# Side-chain edits in a minibinder against a HipA N-terminal domain-containing protein

The target is a HipA N-terminal domain-containing protein from Actinomycetes, possibly a single domain of it: MTDLEALRRVRGADVYKAGCLAASITRAKGGGTEFAYLPGYSGDPVASTLPVDAAPVISASGSVPAFFAGLLPEGHRLTVLRRAVKTSVNDELSLLLAVGADAPGDVQVYPSADSS

The starting design is a helical minibinder of 76 residues: MSREQLEIFKRRSKRLLEFIDRNLSEELLERFARALGKIFRKQLERFSEEEREEFRRFIETLKSEKLKEIYRKILQ

Predicted complex (target, then binder):
Amino acid sequence: MTDLEALRRVRGADVYKAGCLAASITRAKGGGTEFAYLPGYSGDPVASTLPVDAAPVISASGSVPAFFAGLLPEGHRLTVLRRAVKTSVNDELSLLLAVGADAPGDVQVYPSADSS
Amino acid sequence: MSREQLEIFKRRSKRLLEFIDRNLSEELLERFARALGKIFRKQLERFSEEEREEFRRFIETLKSEKLKEIYRKILQ
């Protein structure tokens, strides 16, 4: 029994940059996501395409911003991941939550555990 | 970082540890716990002794022995 499917019920993610809590990704109405820096965050941008002073980024249904989509595995590894999470390609946040804590580099993504 | 950001970190890390404890099997639980532990160690330098002790008590409320073992060591 895989426990990765529990990630589909998670409503948001915490994003760390260089060990500092920087931003949140939350599920939005319509099935997409919203990326926003936390108020008062003053560190480096999470990515060059996500400047700290920018407005929140709304991504289309099933999507996360491209930087985070780039953290997902490709090819066969992506197929294995989808099976383990029991989700379609249209739920990139669930896939990101499955791999984001171990992402290479200085950006890590963790589930934001609100009560269901 | 600011005191406000540290308070947010404390609250969110507790919630994440509870999620891990309730929902993940031992293999995945250990992976998430250790990954969070790397960030947690960096933040511990900013905790007061009272905050450290409060976290030790919180860790003992969790069900997973593996999770408690990992965080007891971090909080030594």

The site combines strand residues of the target (D14, Y16, L21, Y110, P111) with a helix near its N-terminus (D3, A6, L7) and neighbouring loops (G19, A101, D102, D114). It offers aromatic and aliphatic surface together with several acidic side chains. In the starting design, binder helix 1 runs across target L21, Y16, D14 and P111, the following loop meets target D3, and helix 2 returns past target A101 and Y110 to G19.

All structures here are modelled, and each effect on binding is a computational judgement rather than a measurement. Each mutant is made from, and compared with, the current lead, which at first is the starting design.

1. The L16I edit falls in binder helix 1, where leucine rests against target Y110 and P111. Taken on its own, L16I is predicted to disfavor binding. Isoleucine keeps the contact with Y110 but loses P111, and binder R31 gives up its hydrogen bond to the backbone of target A98. Since the two side chains are equal in size, the likely cause is shape: isoleucine branches closer to the backbone.

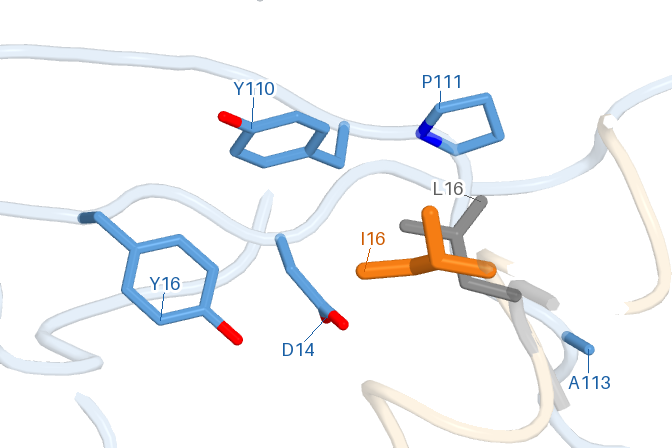
Binder edit L16I among target D14, Y16, Y110, P111 and A113, with the old side chain gray, the new one orange and target residues blue. The close-ups each come from a single predicted structure, whose polar contacts are dashed; the text follows the consensus of the predictions, so the two can differ.

2. L16V shortens the same binder leucine, which spans target Y110 and P111. If this mutant is tested, it is expected to come out behind the current lead. Valine touches only Y110, and binder R12 no longer lies against target D14. The smaller side chain probably lacks the reach to cover both rings.

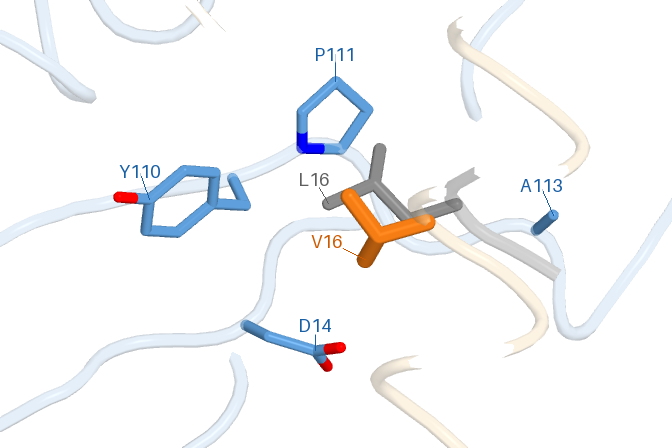
Binder edit L16V beside target D14, Y110, P111 and A113.

3. L28R introduces a positive charge in binder helix 2, where leucine contacts target D3 and L4. The edit leaves predicted affinity about the same and is not carried forward. Arginine drops L4 but forms a salt bridge with D3 and a hydrogen bond to the backbone of target A98. Meanwhile binder R31 loses its own bond to A98, binder R15 its salt bridge with target D114, and binder M1 its contact with target C20. The gains and losses may simply cancel.

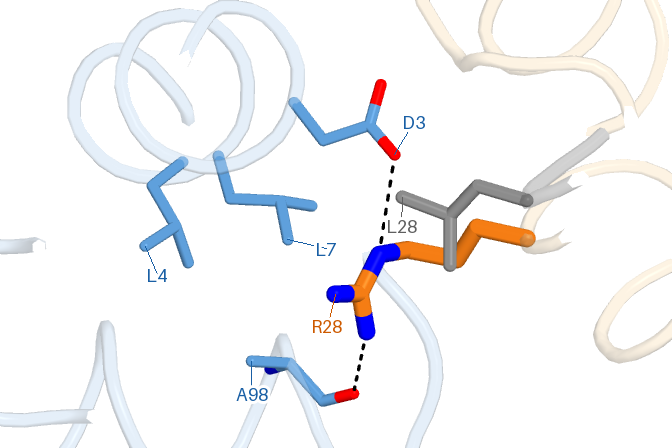
Binder edit L28R with target D3, L4, L7 and A98.

4. L24A trims a leucine that sits against target D3 from the loop between binder helices 1 and 2. Compared with the current lead, it produces looser predicted binding. Alanine only grazes D3, which suggests that the loop needs a larger side chain to stay seated on the target helix.

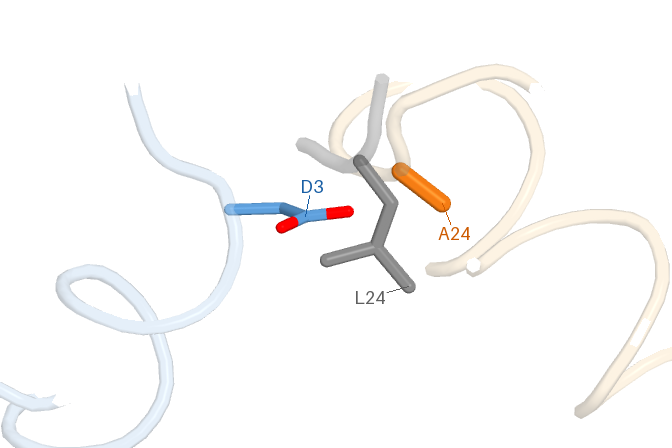
Binder edit L24A next to target D3.

5. L16W places a bulky indole in binder helix 1, where leucine meets target Y110 and P111. In this mutant, the modelled interaction is greatly weakened. Tryptophan still touches both residues, but binder F32 loses its contact with P111. The large ring plausibly crowds its neighbours, so keeping the same partners does not guarantee the same fit.

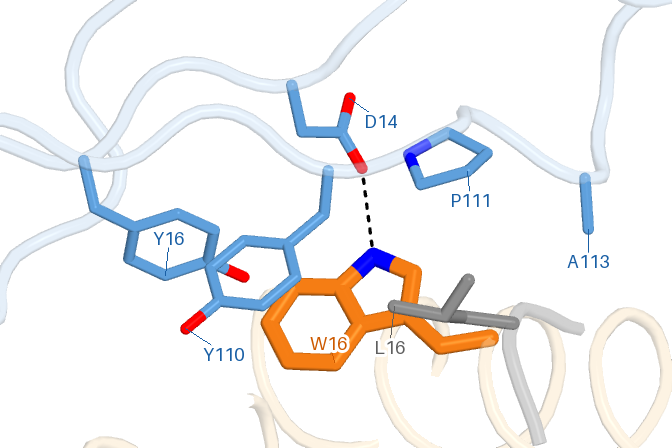
Binder edit L16W among target D14, Y16, Y110, P111 and A113.

6. L16M exchanges the binder leucine over target Y110 and P111 for a flexible, unbranched side chain. Taken on its own, the edit appears to disfavor binding in the model. Methionine retains Y110 and misses P111, as isoleucine and valine do. Leucine thus seems to be the only residue tried here that reaches both rings without excess bulk.

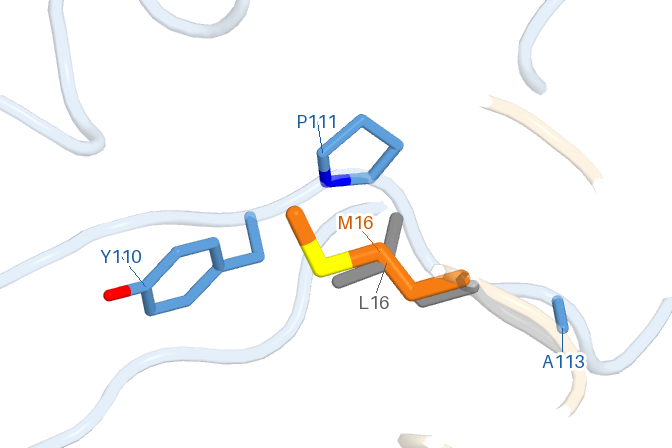
Binder edit L16M with target Y110, P111 and A113.

7. M1E makes the binder's first side chain acidic, replacing a methionine that touches target C20. If tested, M1E is predicted to fall behind the current lead. Glutamate finds no lasting partner, and the salt bridge from binder R15 to target D114 disappears. Losing a nonpolar contact may be responsible, as may adding negative charge against a site that is already acidic.

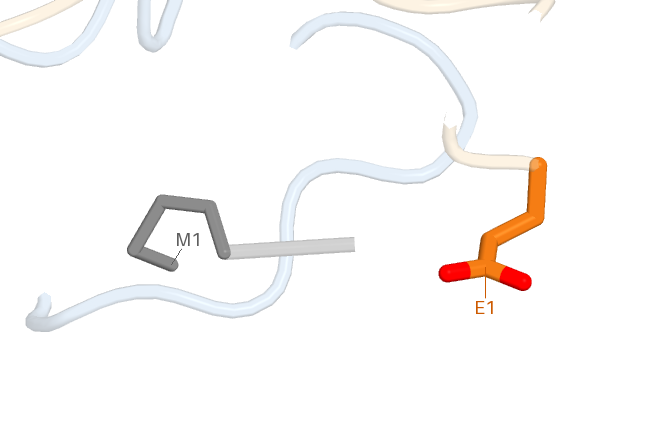
Binder edit M1E, with the old binder laid onto the new pose and no target residue near enough to draw.

8. L36H alters a leucine in binder helix 2 that lies against target Y110 and hydrogen-bonds to it through the backbone. The edit boosts predicted affinity, and this mutant becomes the current lead. Histidine keeps both interactions, and binder Q5 gains a hydrogen bond to the backbone of target G40. Binder M1, L28 and R31 lose their respective contacts with target C20, L4 and A98. A flat, polar ring may suit the tyrosine better than leucine does, although the local contacts do not establish this.

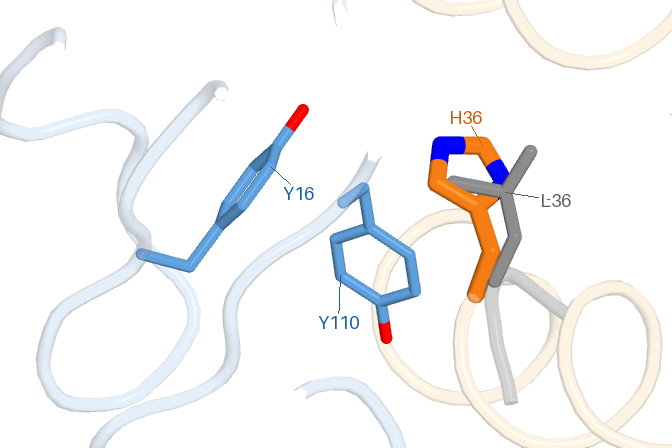
Binder edit L36H beside target Y16 and Y110.

9. I39V removes one carbon from an isoleucine in binder helix 2 that nestles among target Y16, G19 and Y110. Relative to the current lead, it gives looser computed binding. Valine holds Y16 and G19 but falls short of Y110, so the extra carbon probably lets isoleucine bridge the two tyrosines.

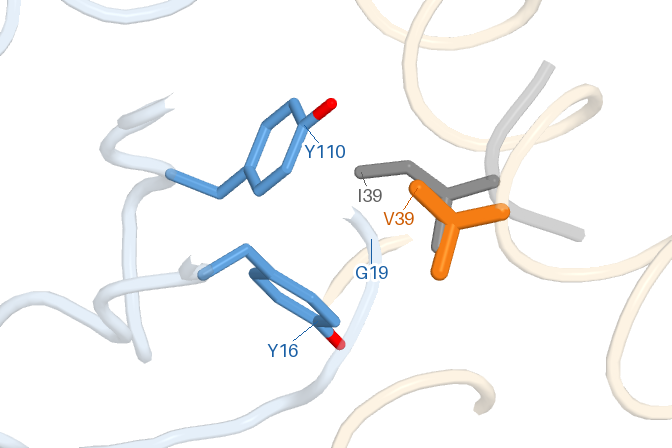
Binder edit I39V with target Y16, G19 and Y110.

10. F9I replaces the phenylalanine in binder helix 1 that leans on target Y16. In the F9I mutant, the predicted interaction is weakened. Isoleucine contacts target L21 instead, while binder A35 loses its packing against target Y110 and binder L28 regains target L4. The new aliphatic contacts apparently cannot substitute for the meeting of two aromatic rings.

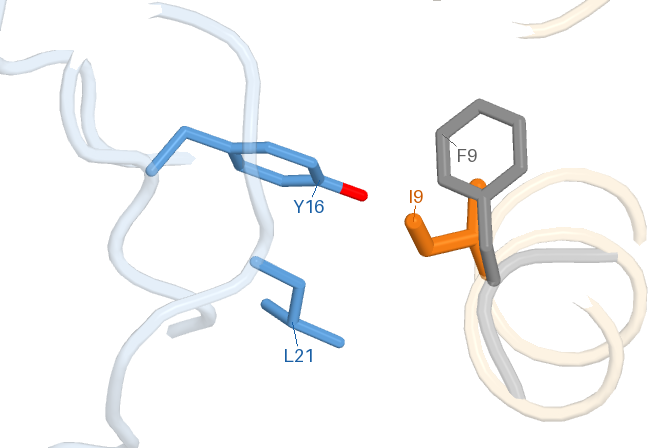
Binder edit F9I near target Y16 and L21.

11. L24A is now made in the binder carrying H36, again shortening the loop leucine that contacts target D3. Taken on its own, the edit is computed to disfavor binding. Alanine scarcely reaches D3, and a recovered contact between binder L28 and target L4 does not compensate. The same result in two backgrounds supports a need for bulk at this position.

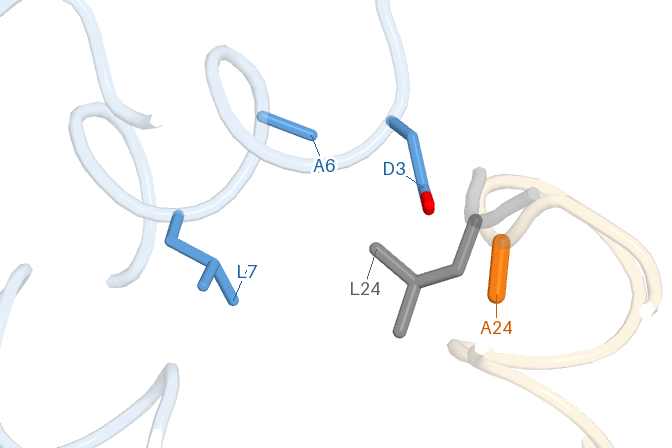
Binder edit L24A with target D3, A6 and L7.

12. F32E puts a carboxylate in binder helix 2, where phenylalanine covers target A101 and P111. If this mutant is tested, it is expected to come out far behind the current lead. The modelled complex is too uncertain for its contacts to be described. A reasonable inference is that glutamate would have to shed water to sit on this nonpolar patch, with little to repay the cost.

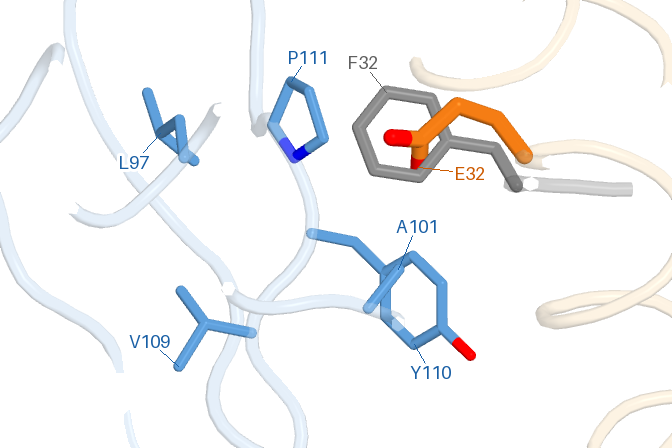
Binder edit F32E with target L97, A101, V109, Y110 and P111.

13. I74V shortens an isoleucine in binder helix 4 that has no persistent contact with the target. The edit raises computed affinity and joins H36 in the current lead. Valine also makes no stable contact, but binder F19 now touches target A6, and binder R31 loses its salt bridge with target D102. These contacts do not explain the gain, though a shift in the binder's internal packing is possible.

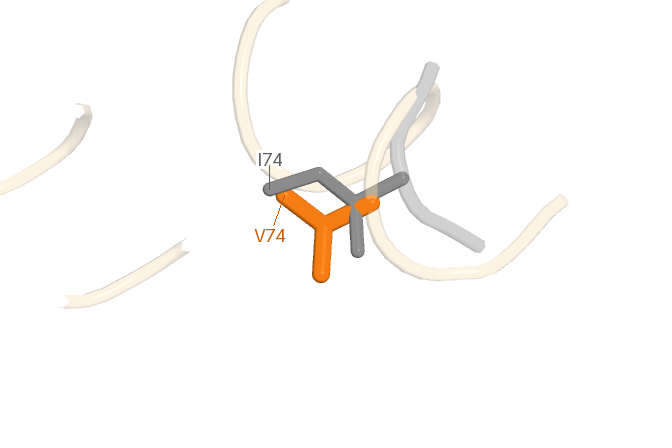
Binder edit I74V, with no target residue close enough to be shown.

14. H36L restores the original leucine in binder helix 2, replacing the histidine that touches target Y110 and bonds to it through the backbone. Compared with the current lead, it produces much looser predicted binding. Leucine makes the same local contacts, and the starting contacts with target C20, L4 and A98 return. However, binder Q5, F19 and L24 lose target G40, A6 and D3, respectively. This near reversal of the L36H changes suggests that histidine influences how the whole binder sits.

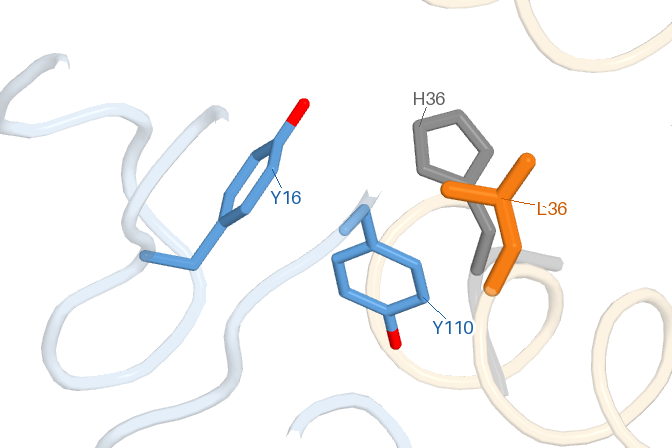
Binder edit H36L beside target Y16 and Y110.

15. F32I substitutes a smaller hydrophobic residue for the phenylalanine in binder helix 2, which in the current lead contacts target A101, Y110 and P111. In this mutant, the modelled interaction is strengthened, and the edit is carried forward. Isoleucine touches only Y110, while binder R31 recovers its salt bridge with target D102. A compact side chain may let the helix settle more favorably while keeping the patch nonpolar, as glutamate would not.

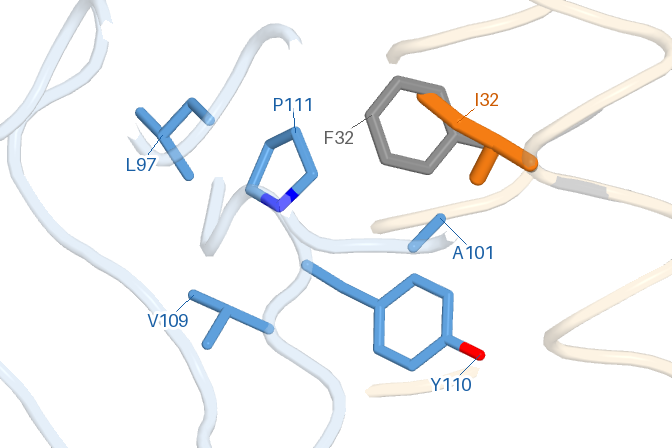
Binder edit F32I with target L97, A101, V109, Y110 and P111.

16. A35G removes the methyl group of an alanine in binder helix 2 that touches target A101 and Y110 and has a backbone hydrogen bond to the latter. Taken on its own, A35G is predicted to be binding-neutral, and it is not retained. Glycine loses the packing but keeps the hydrogen bond, which implies that the backbone matters more here than the methyl group.

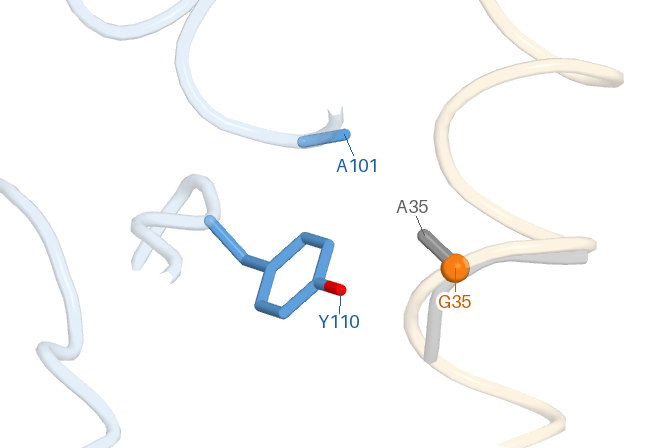
Binder edit A35G next to target A101 and Y110.

17. H36V puts a short, branched side chain in place of the binder histidine that packs with target Y110 and bonds to it through the backbone. If tested, H36V is expected to trail the current lead by a wide margin. Valine still touches Y110, but binder residues 35 and 36 both lose their backbone hydrogen bonds to it. Branching so near the backbone may distort the helix or obstruct the tyrosine's approach.

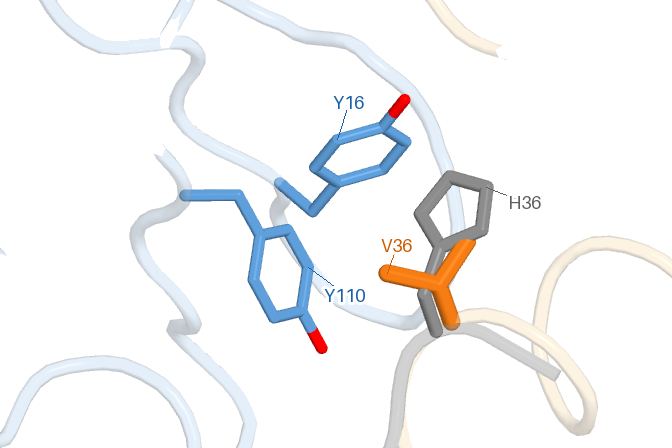
Binder edit H36V beside target Y16 and Y110.

18. R15G deletes a side chain in binder helix 1 that, in the current lead, only brushes target A113 and D114. The edit spares predicted affinity and is not adopted. Glycine has marginal contact with those residues and target S115, while binder R12 gains a hydrogen bond to target S112 and binder E18 one to the backbone of target S116. With its starting salt bridge already absent, the arginine probably contributes little, and the new bonds may offset any cost.

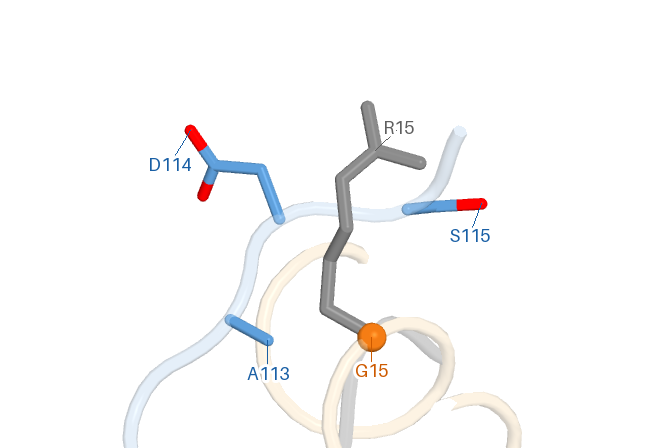
Binder edit R15G near target A113, D114 and S115.

The best design overall carries F32I, L36H and I74V. Its interface is modelled with confidence, and it is predicted to bind far better than the starting design.

Its sequence is: MSREQLEIFKRRSKRLLEFIDRNLSEELLERIARAHGKIFRKQLERFSEEEREEFRRFIETLKSEKLKEIYRKVLQ

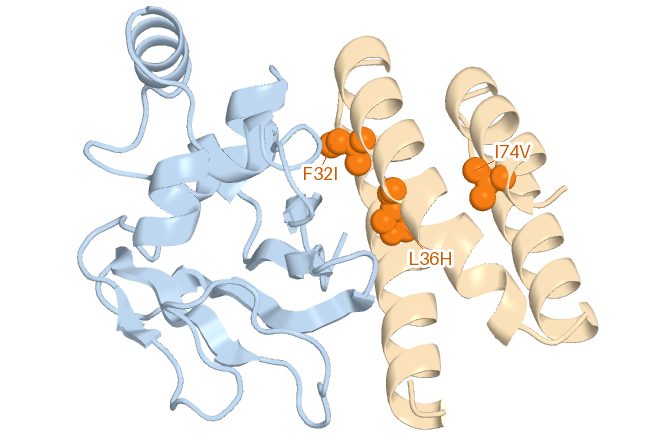
The whole final complex, with the target pale blue, the binder pale orange and the side chains that differ from the start (I32, H36 and V74) as orange spheres.

The predictions favor a binder that closely surrounds target Y110, using binder positions 16, 32, 35, 36 and 39. Among the residues tried, they prefer leucine at 16 to span target Y110 and P111, a compact nonpolar isoleucine at 32, histidine at 36, and isoleucine at 39 to reach both target tyrosines. The backbone hydrogen bonds from binder residues 35 and 36 appear worth preserving. Further out, the predictions favor an aromatic ring at binder position 9 against target Y16, leucine at 24 against target D3, and, for unclear reasons, valine at 74. Binder F19 covers target L7, V10 and P111, and binder Q5, R12, S25, R31 and Q43 supply polar contacts, although no edit probes these positions directly.

In the binder, the changes to avoid are glutamate at 32, tryptophan at 16, and valine or leucine in place of H36, all of which carry large predicted penalties. Reshaping L16, shortening L24 or I39, removing the ring of F9 and placing glutamate at position 1 are also disfavored. Glycine at 15 or 35 and arginine at 28 are tolerated without benefit. On this evidence, the predictions reward side-chain shape and fit around target Y110 more reliably than an added salt bridge at the edge of the site.